Improving a minibinder against a bacterial helix-turn-helix domain-containing protein

Target sequence: MHEIMNAKGGQDTSRALLSGWISRADLAQELEVTEGTLRRWTLERWGPPCIRAGRKIYYRRSAVIEWLEDQEAADLRRARRGARR

Starting binder sequence: QAADFLDETGRAFGRIFLRRLGKRPAIDDEEEVRRVFDSLSDSEKEIVRALNREFARRIIARLRREASQ

The predicted pose of the binder on its target:
């Protein structure tokens, strides 16, 4: 059978509870990093916020996006504040 | 793989972890990992933070390219 593209990216939600959340494994794939990287970021008190549900870690998709935007803004502020601080 | 390529900071951190504690890091032991990170020298912390920022910058650049298509 041919590859079936799930072209309905993000619109086709099977359940409201799961539609806004993503597992650490799936987030790692979307960001092209490893799960180990996401775990280390959390332990370093960096990276997008997550919750633990039993033995699994979940991220809210909107929080991941917001976190990435915050990193971009902070990076620009650091560059403009200059060398000494 | 590409994901493993981006994981250079984690590999370096893992080696420091083993050296400091003499055993494998427990993936679920948040206190242990945090203590190792807090024990890093200023230059080691700077390397970790700089790599973290580079990872975020790459992710953002890729997402912006995809959104503009």
């Amino acid at each position: 059978m041919h590859e079936i593209m799930n072209a309905k990216g993000g619109q086709d939600t099977s359940r409201a509870l799961l539609s806004g959340w993503i597992s650490r494994a799936d987030l790692a794939q979307e960001l092209e990093v490893t799960e180990g990287t996401l775990r280390r970021w959390t332990l370093e008190r960096w990276g997008p916020p997550c919750i633990r549900a039993g033995r699994k870690i979940y991220y809210r998709r909107s929080a991941v996006i917001e976190w990435l935007e915050d990193q971009e803004a902070a990076d620009l502020r650091r560059a403009r504040r200059g060398a000494r601080r | 793989q590409a994901a493993d390529f981006l994981d250079e900071t984690g590999r370096a951190f893992g080696r420091i972890f083993l050296r400091r504690l003499g055993k494998r890091p427990a993936i679920d032991d948040e206190e242990e990992v945090r203590r190792v990170f807090d024990s890093l020298s200023d230059s080691e912390k700077e390397i970790v933070r700089a790599l973290n920022r580079e990872f975020a910058r790459r992710i953002i650049a890729r997402l912006r390219r995809e959104a503009s298509q």

Nothing here is measured: all structures and outcomes are computed predictions.

1. Problem: The starting binder, our first working design, has no reliable placement on the target, so its contacts are unknown. Would you expect D4E, in helix 1, to loosen its hold? Solution: No, the predicted hold is about unchanged. The longer acid leaves the placement unresolved, and D4 stays.

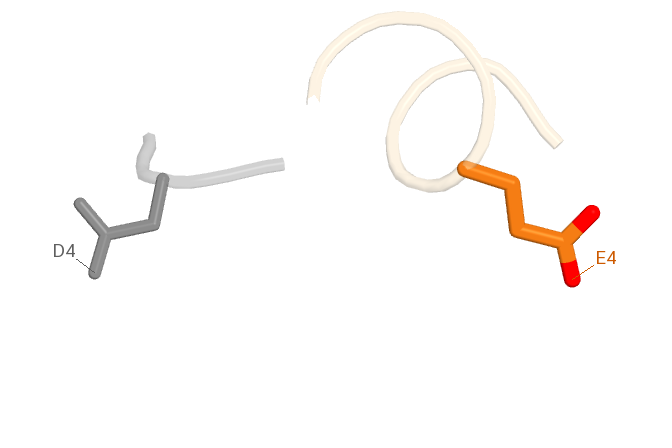
D4E, with the old side chain gray and the new one orange; target residues, blue when shown, are too distant to appear. Dashes in these pictures mark polar contacts in a single prediction; the description keeps to bonds found in a majority of the models.

2. Problem: Assume E30K/R34E/I60T/R64E is introduced, reversing charges in helices 2 and 3 and making position 60 polar. Is binding predicted to drop? Solution: Yes, it is predicted to drop. Neither design docks convincingly, so contacts cannot say why, and the variant is discarded.

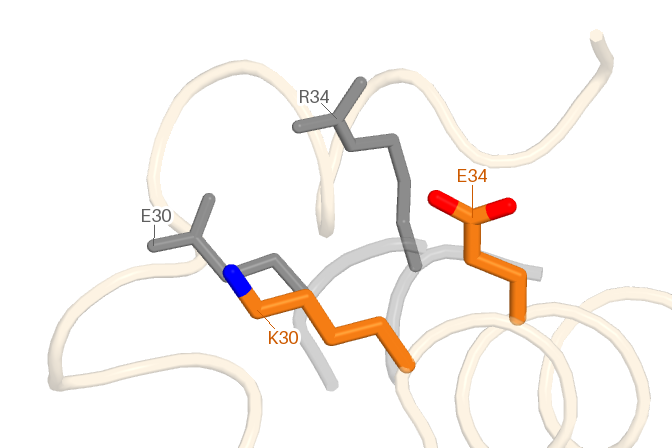
R34E and E30K, with no target residue near enough to draw.

3. Problem: G10Y puts an aromatic ring on helix 1, where glycine has no known partner. How does this variant fare against the working design? Solution: It is predicted to fare about equally. No definite binding mode emerges, and G10 stays.

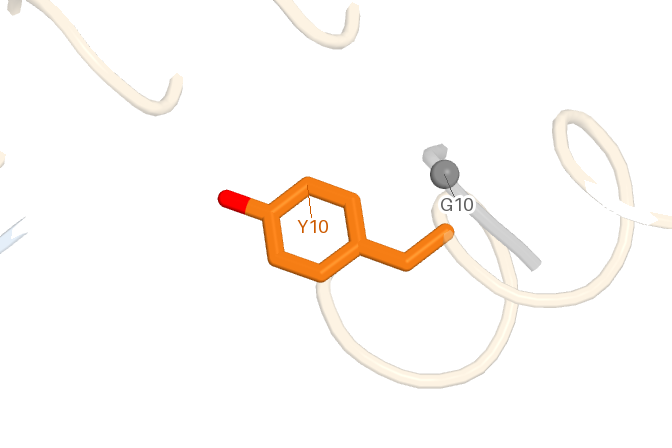
G10Y, with no target residue in drawing range.

4. Problem: D7N/R34W/L63I/R64N alters all three helices, mostly by removing charges. Is that bad news for binding? Solution: Yes, the prediction is bad news. The placement remains uncertain, leaving the loss unexplained, and none of the substitutions is kept.

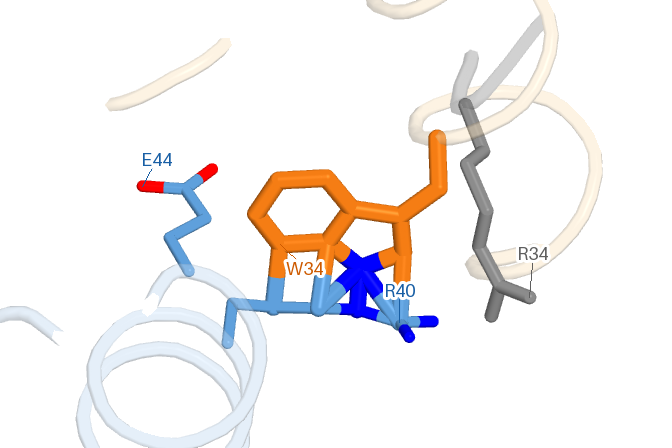
R34W with target R40 and E44.

5. Problem: Does D29N, which neutralizes a loop acid with no established contact, strengthen the binder's hold? Solution: No, predicted binding stays roughly where it was. The binder still finds no settled site, and D29 remains.

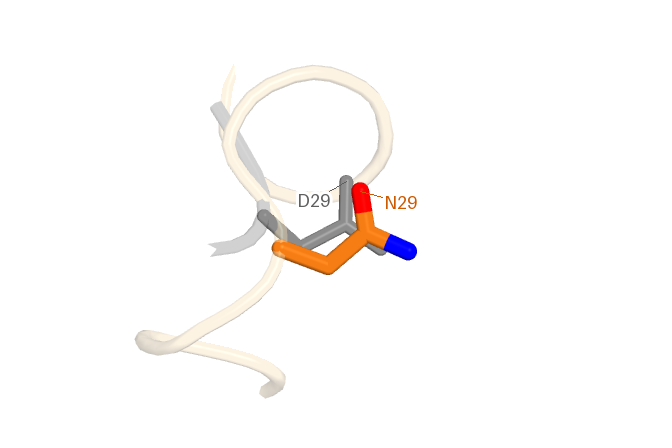
D29N, with no target residue close enough to show.

6. Problem: A56V enlarges a small helix 3 side chain whose partners are unknown. Is it likely to hurt the interaction? Solution: No, it is predicted to help. The binder now docks, with V56 against target W41, W46, W67 and Q71. Valine's extra methyl groups probably fill this tryptophan-rich patch better than alanine can, burying more nonpolar surface. A56V enters the working design.

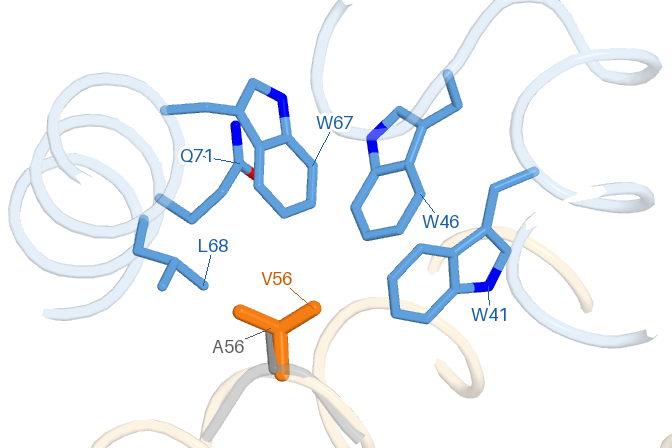
A56V with target W41, W46, W67, L68 and Q71.

7. Problem: The backbone of binder loop residue I27 hydrogen-bonds to target R39. In helix 3, N52 hydrogen-bonds to target W41 and E44, E54 has no lasting partner, and V56 occupies the tryptophan patch. Would you expect I27E/N52D/E54R/V56L to loosen the hold? Solution: Yes, the predicted hold loosens greatly, and reliable docking is lost. D52 may repel target E44, and leucine may fit the patch poorly, but neither is tested alone. The variant is dropped.

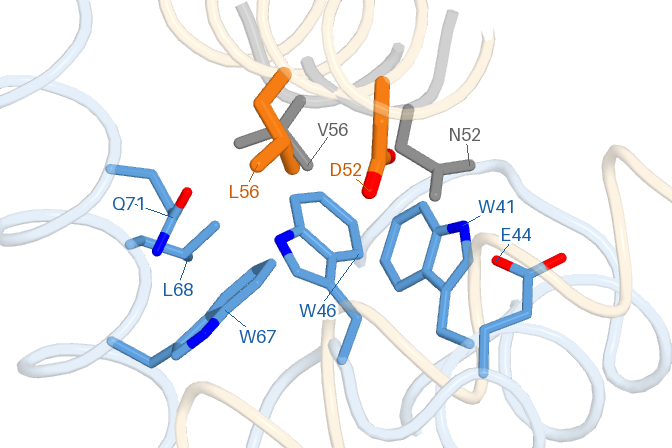
V56L and N52D with target W41, E44, W46 and W67.

8. Problem: F37, in binder helix 2, rests against target E44. With F37W, is binding predicted to drop? Solution: Yes, a drop is predicted. The binder sits differently, and W37 keeps no consistent contact. The larger ring may not fit where phenylalanine does, and F37 stays.

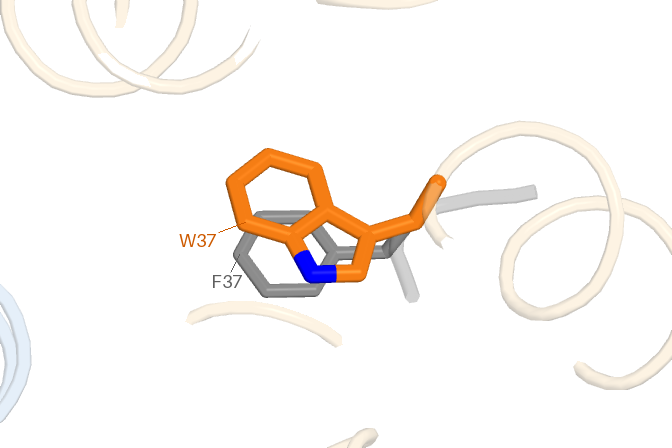
F37W, with no target residue near enough to appear.

9. Problem: Along binder helix 3, N52 and V56 meet the target tryptophans, while R62 and R64 form salt bridges with target E32 and E72, respectively. How does N52D/V56L/R62H/R64N fare? Solution: It is predicted to fare far worse, loses its defined placement and is rejected. Removing the salt bridges plausibly hurts, though the N52D/V56L pair, shared with variant 7, is also suspect.

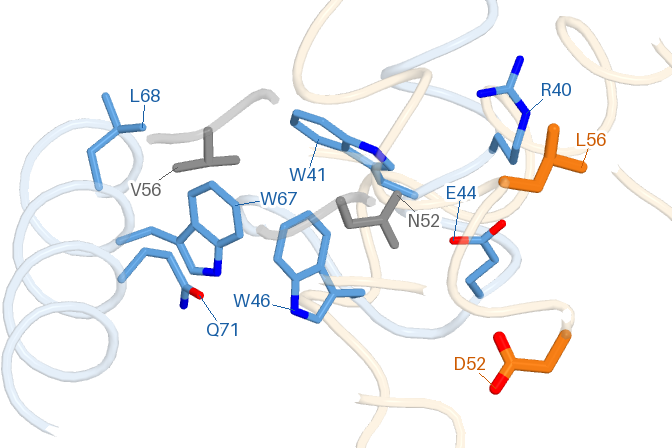
V56L and N52D with target R40, W41, E44, W46 and W67.

10. Problem: F17, in binder helix 1, makes no persistent target contact. Is F17E bad news for binding? Solution: No, the prediction is neither good nor bad. Glutamate finds no partner either, which probably explains why so drastic a chemical change matters so little. The working design keeps F17.

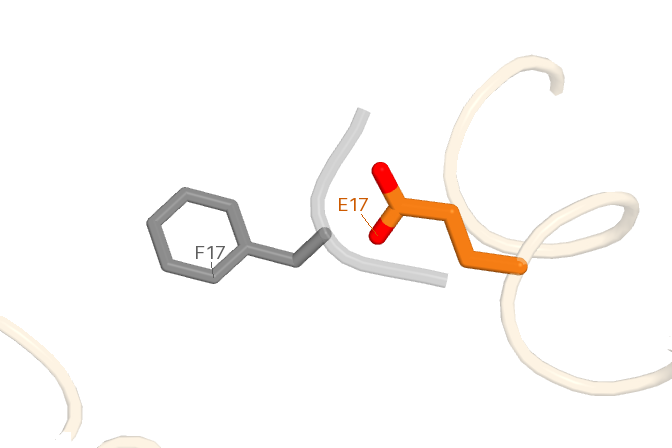
F17E, with no target residue within drawing distance.

11. Problem: Binder E30, in helix 2, lies against target R39 and L43. Does E30R strengthen the hold? Solution: No, predicted binding weakens, and the placement becomes uncertain. A positive charge beside target R39 is probably repelled. The substitution is not kept.

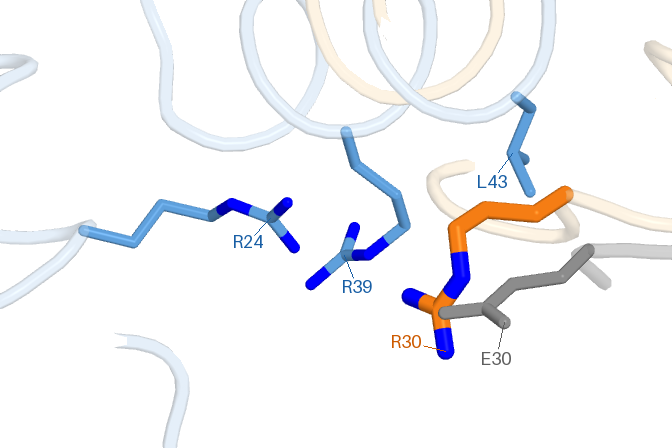
Binder E30R with target R24, R39 and L43.

12. Problem: R34, in binder helix 2, sits near target R45, another positive charge. Is R34Y likely to hurt the interaction? Solution: Yes, it is predicted to hurt. Tyrosine removes the like-charge pairing and leans on target L43, so the contacts do not explain the loss. R34 stays.

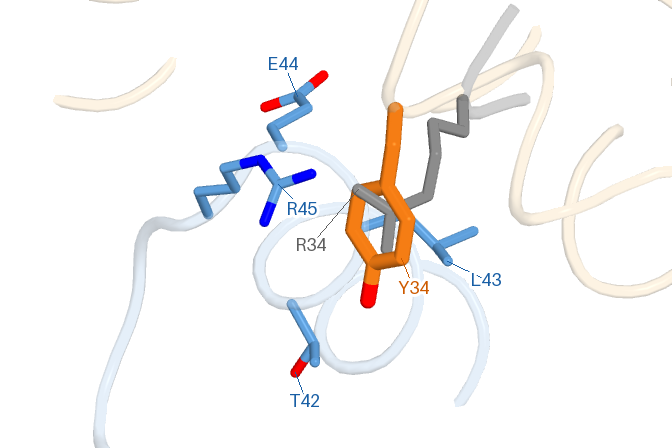
R34Y with target T42, L43, E44 and R45.

13. Problem: R62, in binder helix 3, pairs with target E32 and hydrogen-bonds to the backbone of target E30 and L31. Would you expect R62K to loosen the hold? Solution: Yes, the modelled hold loosens. Lysine preserves the salt bridge but loses the backbone bonds, suggesting that arginine's broad guanidinium group offers more than charge. R62 is retained.

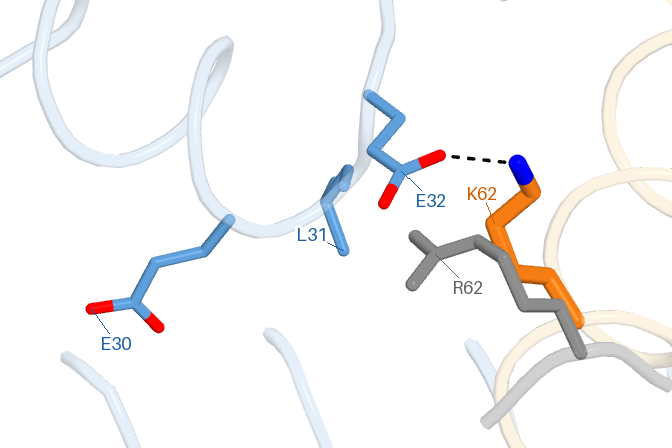
R62K with target E30, L31 and E32.

14. Problem: F55, in binder helix 3, only grazes target W41. Assume F55L is introduced: is binding predicted to drop? Solution: No, it is predicted to rise. Leucine settles against target W41, perhaps because its branched side chain fits where a rigid ring cannot. F55L is carried forward.

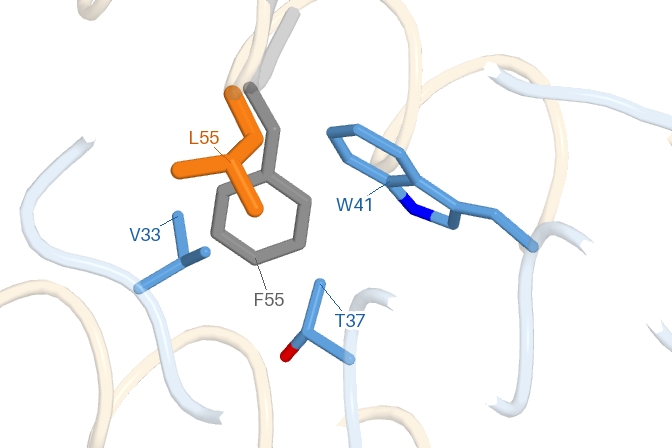
F55L with target V33, T37 and W41.

15. Problem: Binder A2, G10 and F17, in helix 1, lack stable contacts, while binder E30 touches target L43. How does A2L/G10E/F17Y/E30P fare against the working design? Solution: It is predicted to fare better. E10 hydrogen-bonds to target T37 and forms a salt bridge with target R40, Y17 hydrogen-bonds to target E44, and L2 brushes target L31 and E32. P30 keeps the contact with target L43, which binder R34 now joins. Engaging helix 1 probably helps, although no single substitution can take the credit. All four are kept.

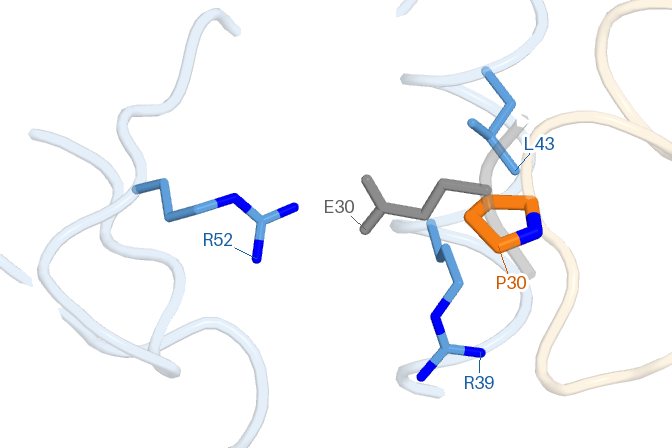
Binder E30P with target R39, L43 and R52.

16. Problem: F13, in binder helix 1, lies against target R40. Is F13V bad news for binding? Solution: No, it is very good news, with a large predicted gain. Valine touches the same arginine, so the contacts alone give no reason. Perhaps less bulk lets helix 1 seat more comfortably. F13V joins the working design.

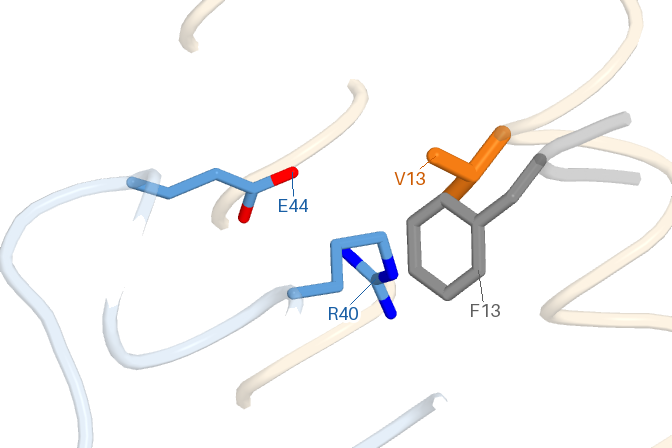
F13V with target R40 and E44.

17. Problem: In binder helix 1, L6 contacts target V33 and T37, and V13 contacts target R40. Binder V33, in helix 2, meets target L43, and binder V56 fills the tryptophan patch. Does L6S/V13I/V33E/V56I strengthen the hold? Solution: No, predicted binding gets weaker. Both isoleucines keep their partners, binder E33 gains a salt bridge with target R39, and binder R34 bonds to the backbone of target L43. However, S6 only skims the surface, and binder I59 leaves target V33. Lost nonpolar contact or crowding by isoleucine may outweigh the gains. The variant is set aside.

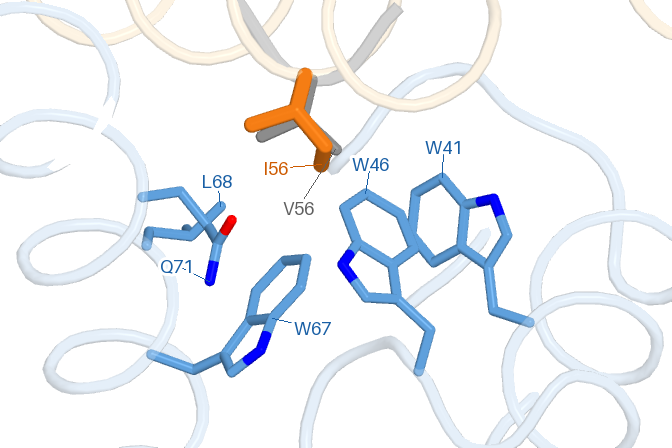
V56I with target W41, W46, W67, L68 and Q71.

18. Problem: Binder Y17 and F37 engage target E44, the backbone of binder I27 bonds to target R39, and binder R34 lies against target L43 and R45. Is Y17R/I27A/R34E/F37R likely to hurt the interaction? Solution: Yes, it is predicted to hurt badly. The binder shifts, all four positions disengage, and binder D38 loses its salt bridge with target R45. The new arginines may be unwelcome along this arginine-rich stretch of target, but the causes cannot be separated. The working design stands.

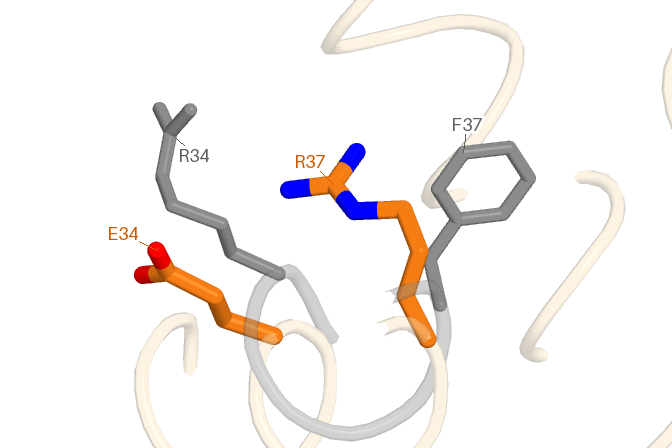
R34E and F37R, with no target residue close enough to draw.

19. Problem: Binder L6, in helix 1, rests on target V33 and T37. Would you expect L6A to loosen the hold? Solution: No, the predicted hold tightens. Alanine still touches target V33, and binder L2 now rests on target E32. Yet binder I27 loses its bond to target R39, binder I59 leaves target V33, and binder R62 loses its bond to target L31. The contacts do not readily explain the gain, though a small, helix-favoring residue may ease the fit. L6A is kept.

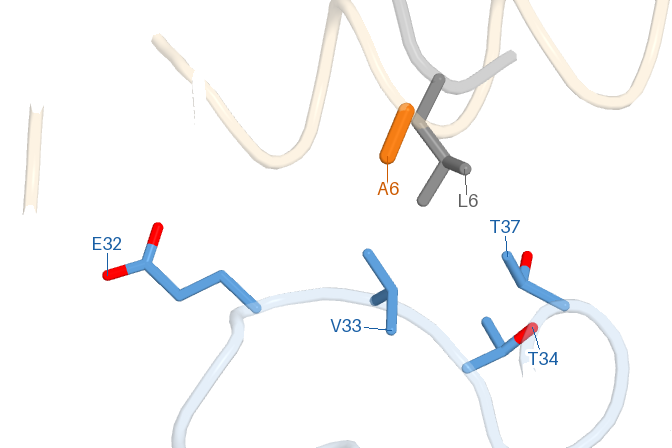
L6A with target E32, V33, T34 and T37.

The best design, A2L/L6A/G10E/F13V/F17Y/E30P/F55L/A56V, has a confidently modelled interface and is predicted to bind far better than the start: QLADFADETERAVGRIYLRRLGKRPAIDDPEEVRRVFDSLSDSEKEIVRALNRELVRRIIARLRREASQ

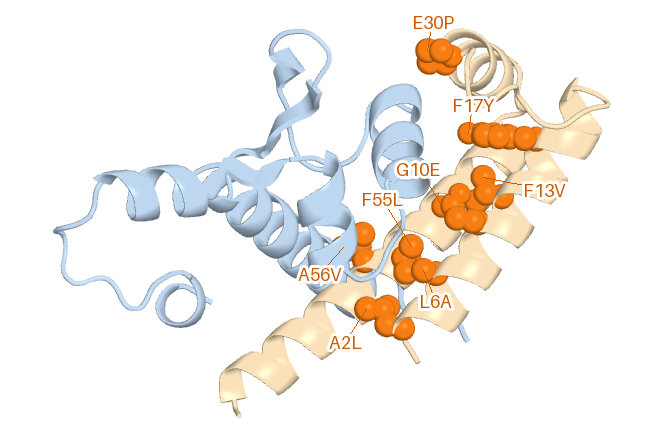
The final complex, with the target pale blue, the binder pale orange and side chains that differ from the start as orange spheres.

What does this target want? The predictions favor a compact nonpolar anchor on binder helix 3, with V56 among target W41, W46 and W67. Binder L55, I59 and I60 extend that surface to target V33, L31 and L68, respectively. Polar residues frame it: binder N52 bonds to target R40 and E44, binder R62 grips target E32 and nearby backbone, and binder R64 pairs with target E72.

On helix 1, they favor small nonpolar residues, A6 and V13. Binder E10, facing target T37 and R40, and binder Y17, facing target E44, are supported only as a group with binder L2 and P30. On helix 2, binder P30, V33 and R34 cover target L43, while binder F37 and D38 meet target E44 and R45.

The predictions disfavor phenylalanine at binder positions 13 and 55, arginine at 30, tyrosine at 34, tryptophan at 37 and lysine at 62. Aspartate at 52 and anything larger than valine at 56 deserve caution, though they appear only in combined variants.